# Designing a minibinder against an Ecp2 domain protein

## The target and its site

The target is an Ecp2 effector domain-containing protein from the oat crown rust fungus, Puccinia coronata f. sp. avenae.

Target sequence: MATCNLFYILITITLLARSCRSDYIPVCSNELQVNPDECKKAAEHVSYGADGTFKALYYEQQISGSCTIGVSRVKKSGVFKRDSVNEVMEAILGNCSTHAGYMSMSGINDDPEVFTVFLTGPRK

Starting binder, 65 residues: QNSENIIIESPEDFIKEMSIIAAEMFKSFGYSEEKVLAYLSQASSFDDFVERFYEMLRAVAEQQQ

Backbone model:
Amino acid sequence: MATCNLFYILITITLLARSCRSDYIPVCSNELQVNPDECKKAAEHVSYGADGTFKALYYEQQISGSCTIGVSRVKKSGVFKRDSVNEVMEAILGNCSTHAGYMSMSGINDDPEVFTVFLTGPRK
Amino acid sequence: QNSENIIIESPEDFIKEMSIIAAEMFKSFGYSEEKVLAYLSQASSFDDFVERFYEMLRAVAEQQQ
């Protein structure tokens, strides 16, 4: 009888499972603009503790000219570092160009809302 | 707001500031400021607020896809 398919069944199950992801993508504003270089400068001022992890309990906002970076930790279990914040900021800038935007990033698998980065610009 | 730096250390301040940010930000996506604030103010707890806030972020993301 059919003896060849257990290995291929396992491969197929693996391929189907990969479609269940919790990735976030950048969301871009249609109207609001930011200056990417000023976003990078604002990000340099975000506060991290001595262990390199984001220091604010819930939210920190930093302004540099035409860019405001906001970093939100809505779950206390979220532990993330400057490189994680900067990676999310760069993803927003790469996808949204000069538009304001936001993106959430999960930490280590367990909590898809570990932190969110917002890039916003001047309003009015 | 025009503040240079904001650091939020309490759930109450988080709810207040993030409601303002959400209302202002989602206005640029065509959502009514009044409806956003009303929806978020109905939260029965901090965890409920967080769920509502992130549901709005996700809804906007789905509209752009």

All structures and substitution effects here are inferred by computation rather than measured.

The site centres on target strands bearing the aromatic residues Tyr58, Tyr59, Tyr102 and Phe118, with Ser29 and Arg123 in flanking loops. A short binder strand pairs with the target backbone between Tyr58 and Gln61, while the binder's first and third helices cover the rings. Each candidate is built on, and compared with, the working design, meaning the best sequence so far.

## Phe46 to Gly

Phe46 to Gly may render the binder less potent than the starting design in predicted binding. This third-helix ring rests against target Tyr58, whereas glycine keeps no lasting contact. Lost aromatic packing is a likely cause, and glycine may also loosen the helix.

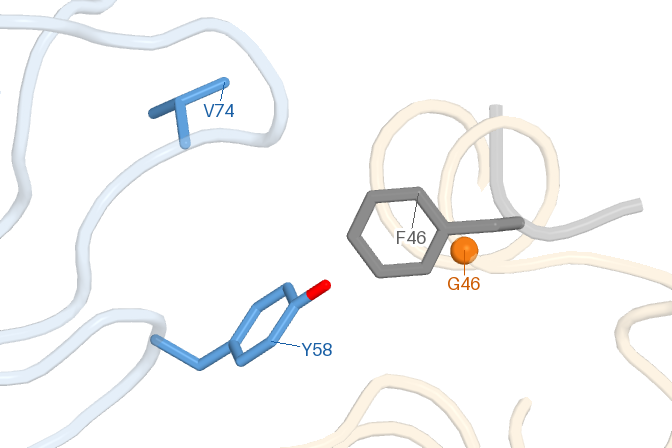
Phe46 to Gly near target Tyr58 and Val74, with the old side chain gray, the new residue orange and target residues blue. Each close-up shows one of several predicted models, with close polar atoms joined by dashes; the discussion ignores those that don't recur across predictions.

## Ile6 to Lys

Introduced into the binder's strand, Ile6 to Lys is a predicted improvement for binding. The backbone hydrogen bond to target Gln61 survives, although packing against it is lost, and binder Glu9 gains contact with target Ala56. These contacts do not clearly explain the gain. Lys6 joins the working design.

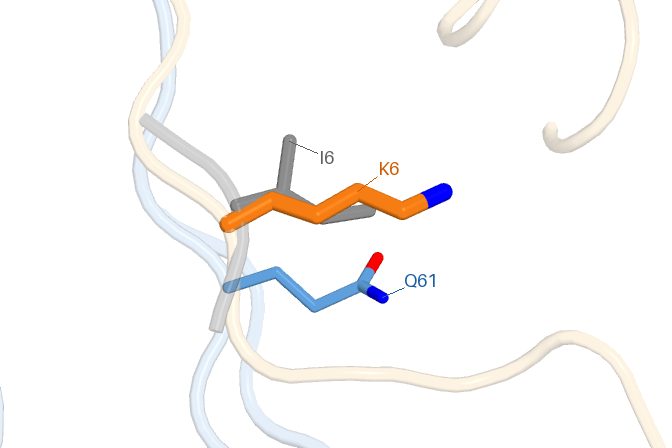
Ile6 to Lys beside target Gln61.

## Lys6 to Ser and Ile8 to Ser

The sequence containing Lys6 to Ser and Ile8 to Ser is predicted to bind far more loosely. The original residues pair with the backbone of target Tyr58, Tyr59 and Gln61, and binder Ile8 also lies against both tyrosines. The candidate cannot be placed reliably. Serine's smaller surface and weaker strand preference may undermine the pairing, but neither substitution is tested alone.

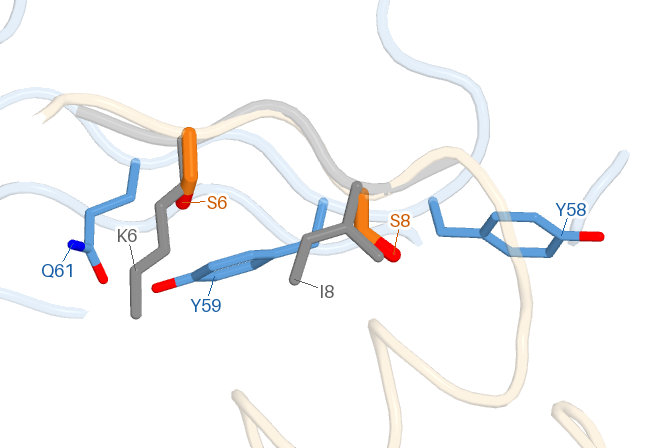
Lys6 to Ser and Ile8 to Ser with target Tyr58, Tyr59 and Gln61.

## Asn5 to Ile and Leu57 to Met

In the modelled complex, Asn5 to Ile with Leu57 to Met is a strongly affinity-reducing change. In the binder's opening loop, isoleucine still touches target Gln62 but lacks asparagine's hydrogen bonds to that residue and the Ile63 backbone. Methionine, in the third helix, keeps leucine's contacts with target Tyr102 and Phe118. The missing amide is a plausible cause, though unproven.

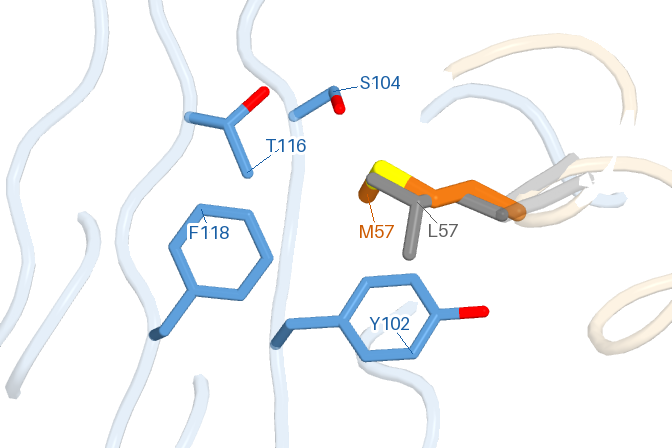
Leu57 to Met near target Tyr102 and Phe118, with the old binder laid onto the new pose.

## Glu4 to Arg

Once Glu4 to Arg is introduced, the design is expected to become a weaker binder. This loop position loses its backbone hydrogen bond to target Gln61, and arginine only grazes target Gln61 and Ile63. Reversing the charge may shift the approach to the strand.

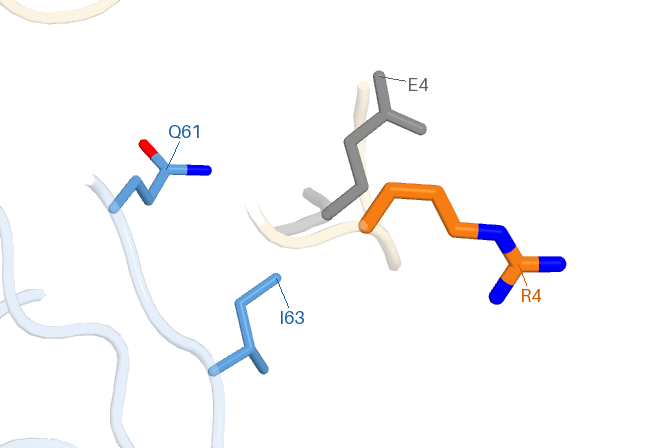
Glu4 to Arg beside target Gln61 and Ile63.

## Ile21 to Leu and Phe53 to Tyr

Ile21 to Leu with Phe53 to Tyr may leave the binder less potent than the working design, by prediction. In the first helix, isoleucine touches target Tyr59 and Phe118, while the differently branched leucine reaches only Phe118. Either ring at third-helix position 53 meets target Phe118. The cost could come from the lost packing or the added hydroxyl.

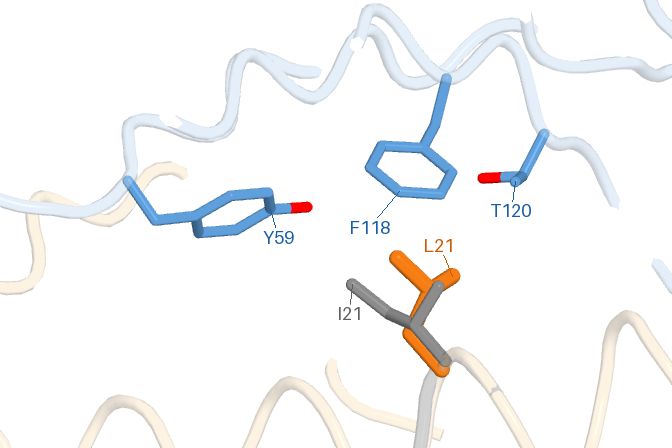
Ile21 to Leu near target Tyr59 and Phe118, with the old binder laid onto the new pose.

## Pro11 to Thr and Leu57 to Trp

Introduced together, Pro11 to Thr and Leu57 to Trp are a large predicted setback. In the first helix, threonine trades proline's packing against target Tyr58 for a hydrogen bond. Tryptophan stays on target Tyr102 but exchanges Phe118 for Val27, and binder Glu9 loses its hydrogen bond to the backbone of target Leu57. The bulky indole may displace the binder, although the two effects cannot be separated.

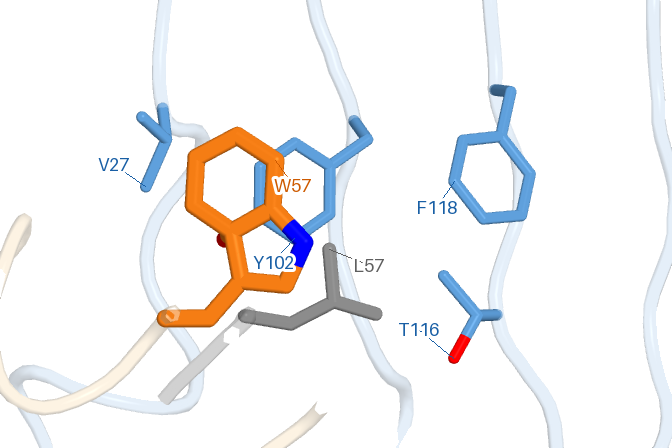
Leu57 to Trp among target Val27, Tyr102, Thr116 and Phe118.

## Phe46 to Trp

The sequence containing Phe46 to Trp is computed to bind more loosely. Tryptophan retains target Tyr58 and adds Arg73 and Val74, but binder Tyr54 loses its hydrogen bond to target Ser72, and binder Glu9 leaves target Ala56. Since glycine also fares worse, phenylalanine seems close to the size this position accommodates.

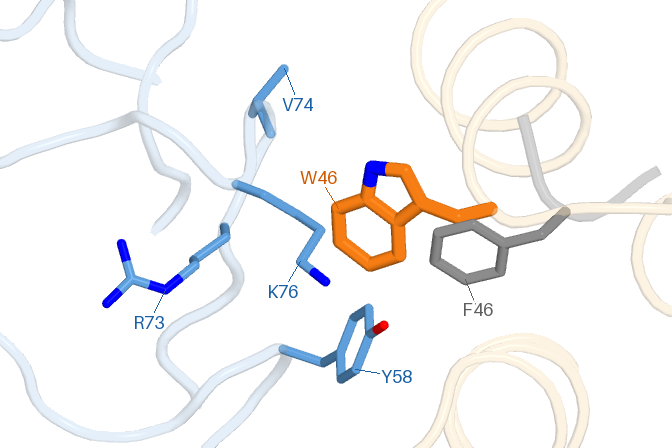
Phe46 to Trp among target Tyr58, Arg73, Val74 and Lys76.

## Ile21 to Thr

For the modelled complex, Ile21 to Thr is an affinity-reducing change. Threonine is branched like isoleucine but smaller and polar, and it no longer holds against target Tyr59 and Phe118. These rings probably need a larger hydrocarbon partner, and new contacts from binder Phe46 and Val50 do not compensate.

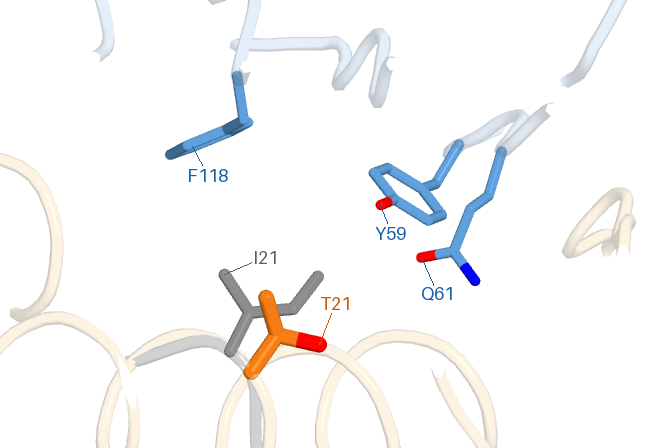
Ile21 to Thr near target Tyr59, Gln61 and Phe118.

## Glu9 to Arg

With Glu9 to Arg, the design is predicted to become a much weaker binder. Glutamate, in the loop after the binder's strand, lies against target Ala56 and Leu57 and hydrogen-bonds to the latter's backbone. With arginine, no dependable binding arrangement emerges. Its side chain cannot accept a hydrogen bond as a carboxylate does, which may remove an anchor.

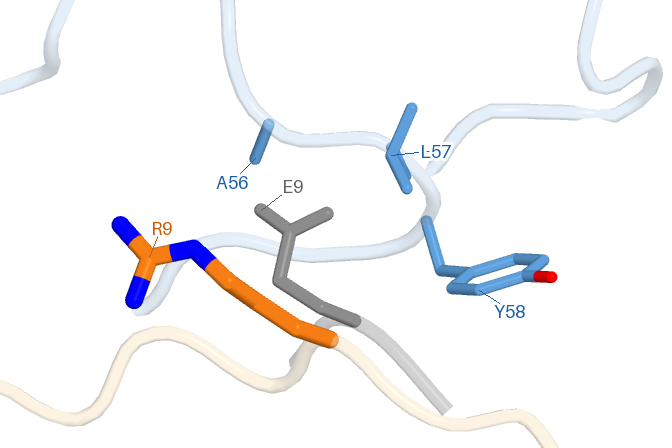
Glu9 to Arg beside target Ala56, Leu57 and Tyr58.

## Ser28 to Asp

Ser28 to Asp may make the binder more potent than the working design in predicted binding. In the first helix, aspartate keeps serine's hydrogen bond to target Ser29, adds others to the backbone of target Asn30 and Glu31, and forms a salt bridge with target Arg123. These gains apparently outweigh the nearby negative charge of target Glu31. Asp28 is carried forward.

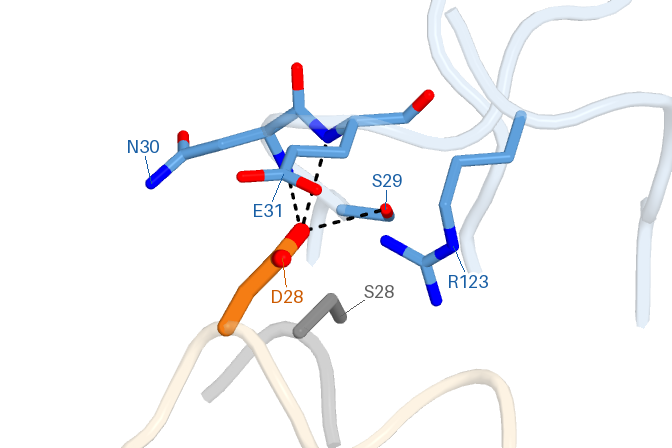
Ser28 to Asp with target Ser29, Asn30, Glu31 and Arg123.

## Met25 to Gln

Introduced into the first helix, Met25 to Gln is a large setback for computed binding. Methionine lies against target Tyr102, whereas glutamine merely brushes target Thr120. Binder Leu57 also loses its hydrogen bond to target Tyr102 and its contact with Phe118. Methionine and glutamine are similar in length, so polarity is the likelier problem.

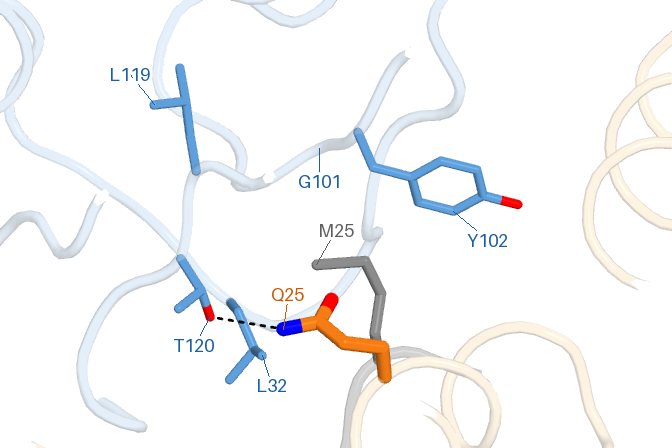
Met25 to Gln near target Leu32, Tyr102 and Thr120.

## Ser44 to Glu

The sequence containing Ser44 to Glu is expected to bind more loosely. Neither residue at this binder loop position engages the target consistently, so the contacts leave the result unexplained.

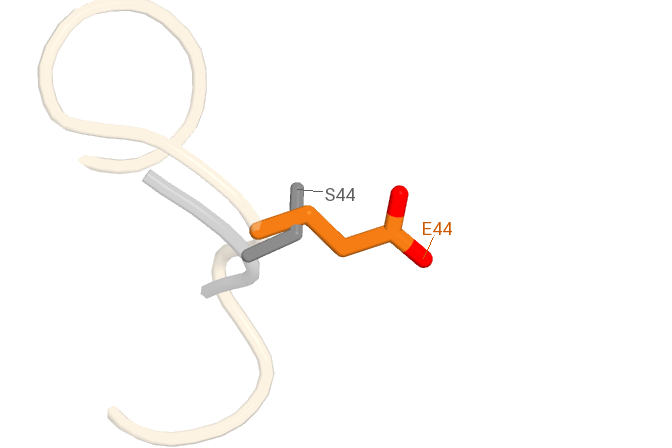
Ser44 to Glu, with no target residue close enough to draw.

## Asn2 to Leu and Pro11 to Glu

In the modelled complex, Asn2 to Leu with Pro11 to Glu is an affinity-enhancing change. Loop position 2, previously unengaged, makes a hydrogen bond through its backbone to target Gln61. Glutamate rests against target Tyr58 as proline does, and binder Met18 regains contact with target Phe118. Neither substitution can take the credit alone, and both enter the working design.

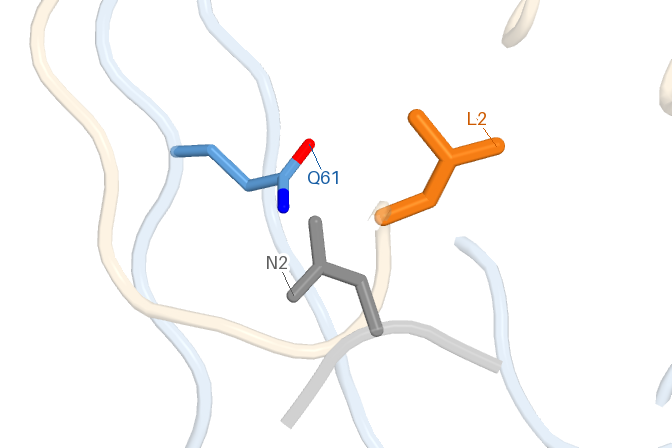
Asn2 to Leu beside target Gln61.

## Phe14 to Tyr and Met25 to Gln

Once Phe14 to Tyr and Met25 to Gln are introduced, predicted binding weakens. In the first helix, tyrosine preserves the packing against target Tyr58 and Tyr59 and adds a hydrogen bond to target Ser72. Glutamine again gives up close contact with target Tyr102. Its earlier result alone makes it the likely cause, leaving the value of binder Tyr14 uncertain.

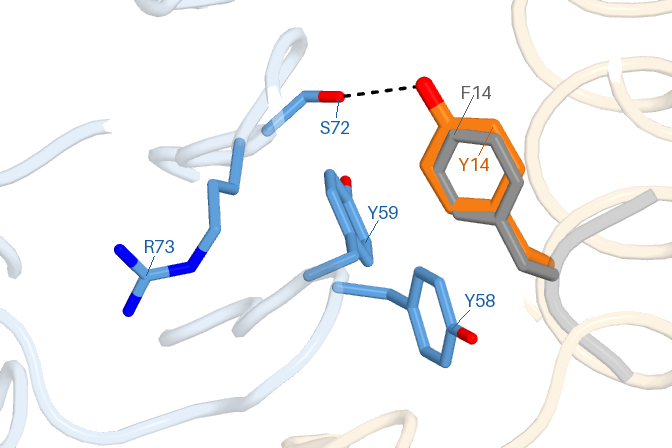
Phe14 to Tyr among target Tyr58, Tyr59, Ser72 and Arg73.

## Glu24 to Asp and Lys27 to Arg

Glu24 to Asp with Lys27 to Arg may leave the binder about equally potent in predicted binding. Both first-helix positions face target Arg123. Aspartate turns a glancing contact into a salt bridge and a backbone hydrogen bond, while the new arginine presses against Arg123 with the same positive charge as lysine. Attraction and repulsion may offset each other. The pair is not kept.

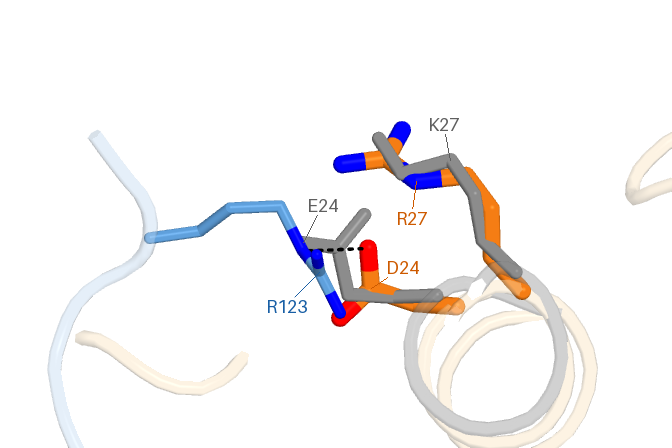
Glu24 to Asp and Lys27 to Arg beside target Arg123.

## Lys6 to Leu and Glu11 to Pro

Introduced into this binder, Lys6 to Leu and Glu11 to Pro are a predicted setback. Leucine keeps the backbone bond and packing with target Gln61, and proline still meets target Tyr58, so local contacts offer no explanation. Further away, binder Phe29 loses target Cys28 and Ser29, which may reflect a shifted fit.

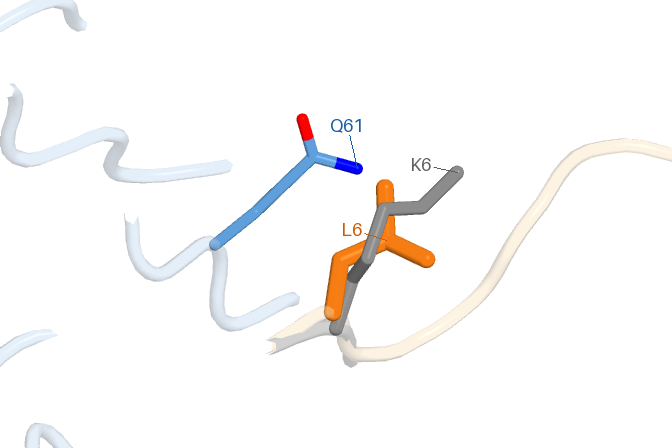
Lys6 to Leu beside target Gln61.

## Ile21 to Val

The sequence containing Ile21 to Val is predicted to bind more loosely. Valine is one carbon smaller and fails to maintain contact with target Tyr59. Leucine and threonine lose that same contact, suggesting that reach and branching matter as well as hydrophobicity.

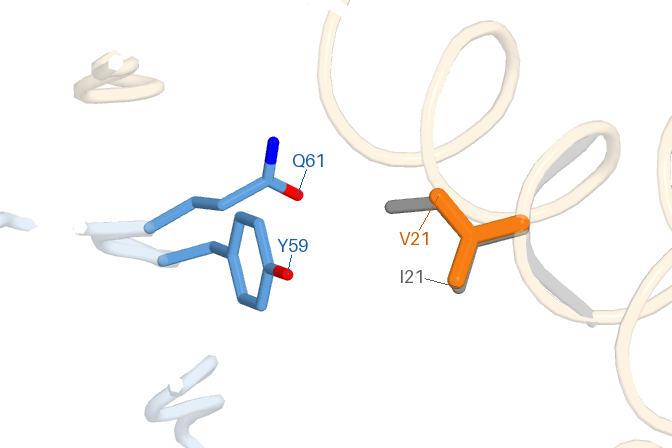
Ile21 to Val near target Tyr59 and Gln61.

## The final design

The best design carries Asn2 to Leu, Ile6 to Lys, Pro11 to Glu and Ser28 to Asp. Its predicted binding is far better than that of the starting design, and its interface is modelled with confidence.

Final sequence: QLSENKIIESEEDFIKEMSIIAAEMFKDFGYSEEKVLAYLSQASSFDDFVERFYEMLRAVAEQQQ

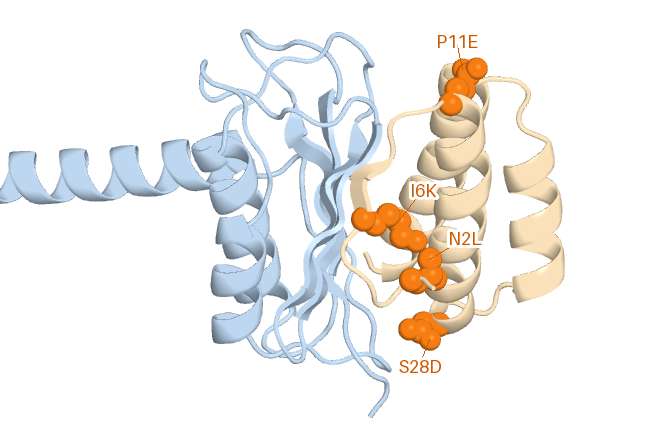
The final complex, with the target pale blue, the binder pale orange and side chains that differ from the start as orange spheres.

## What this target wants from a binder

The predictions favor a binder strand paired with target Tyr58, Tyr59 and Gln61, with hydrophobic Ile8 flanked by hydrogen-bonding Asn5 and Glu9. They prefer lysine to isoleucine at binder position 6, and support Leu2 and Glu11 as a pair.

Over the target's aromatic surface, they favor closely fitted nonpolar side chains: binder Ile21 against target Tyr59, binder Met25 against target Tyr102, and binder Phe46 against target Tyr58. Binder Phe14, Met18, Phe29, Phe53, Tyr54 and Leu57 extend this face, though none is varied alone. At the rim, binder Asp28 supplies a short acidic side chain for target Ser29 and Arg123.

The predictions disfavor arginine at binder positions 4 and 9, glutamate at 44, serines at 6 and 8 together, polar replacements at 21 and 25, shortening Ile21, and removing or enlarging the ring at 46. Added contacts alone do not guarantee tighter predicted binding.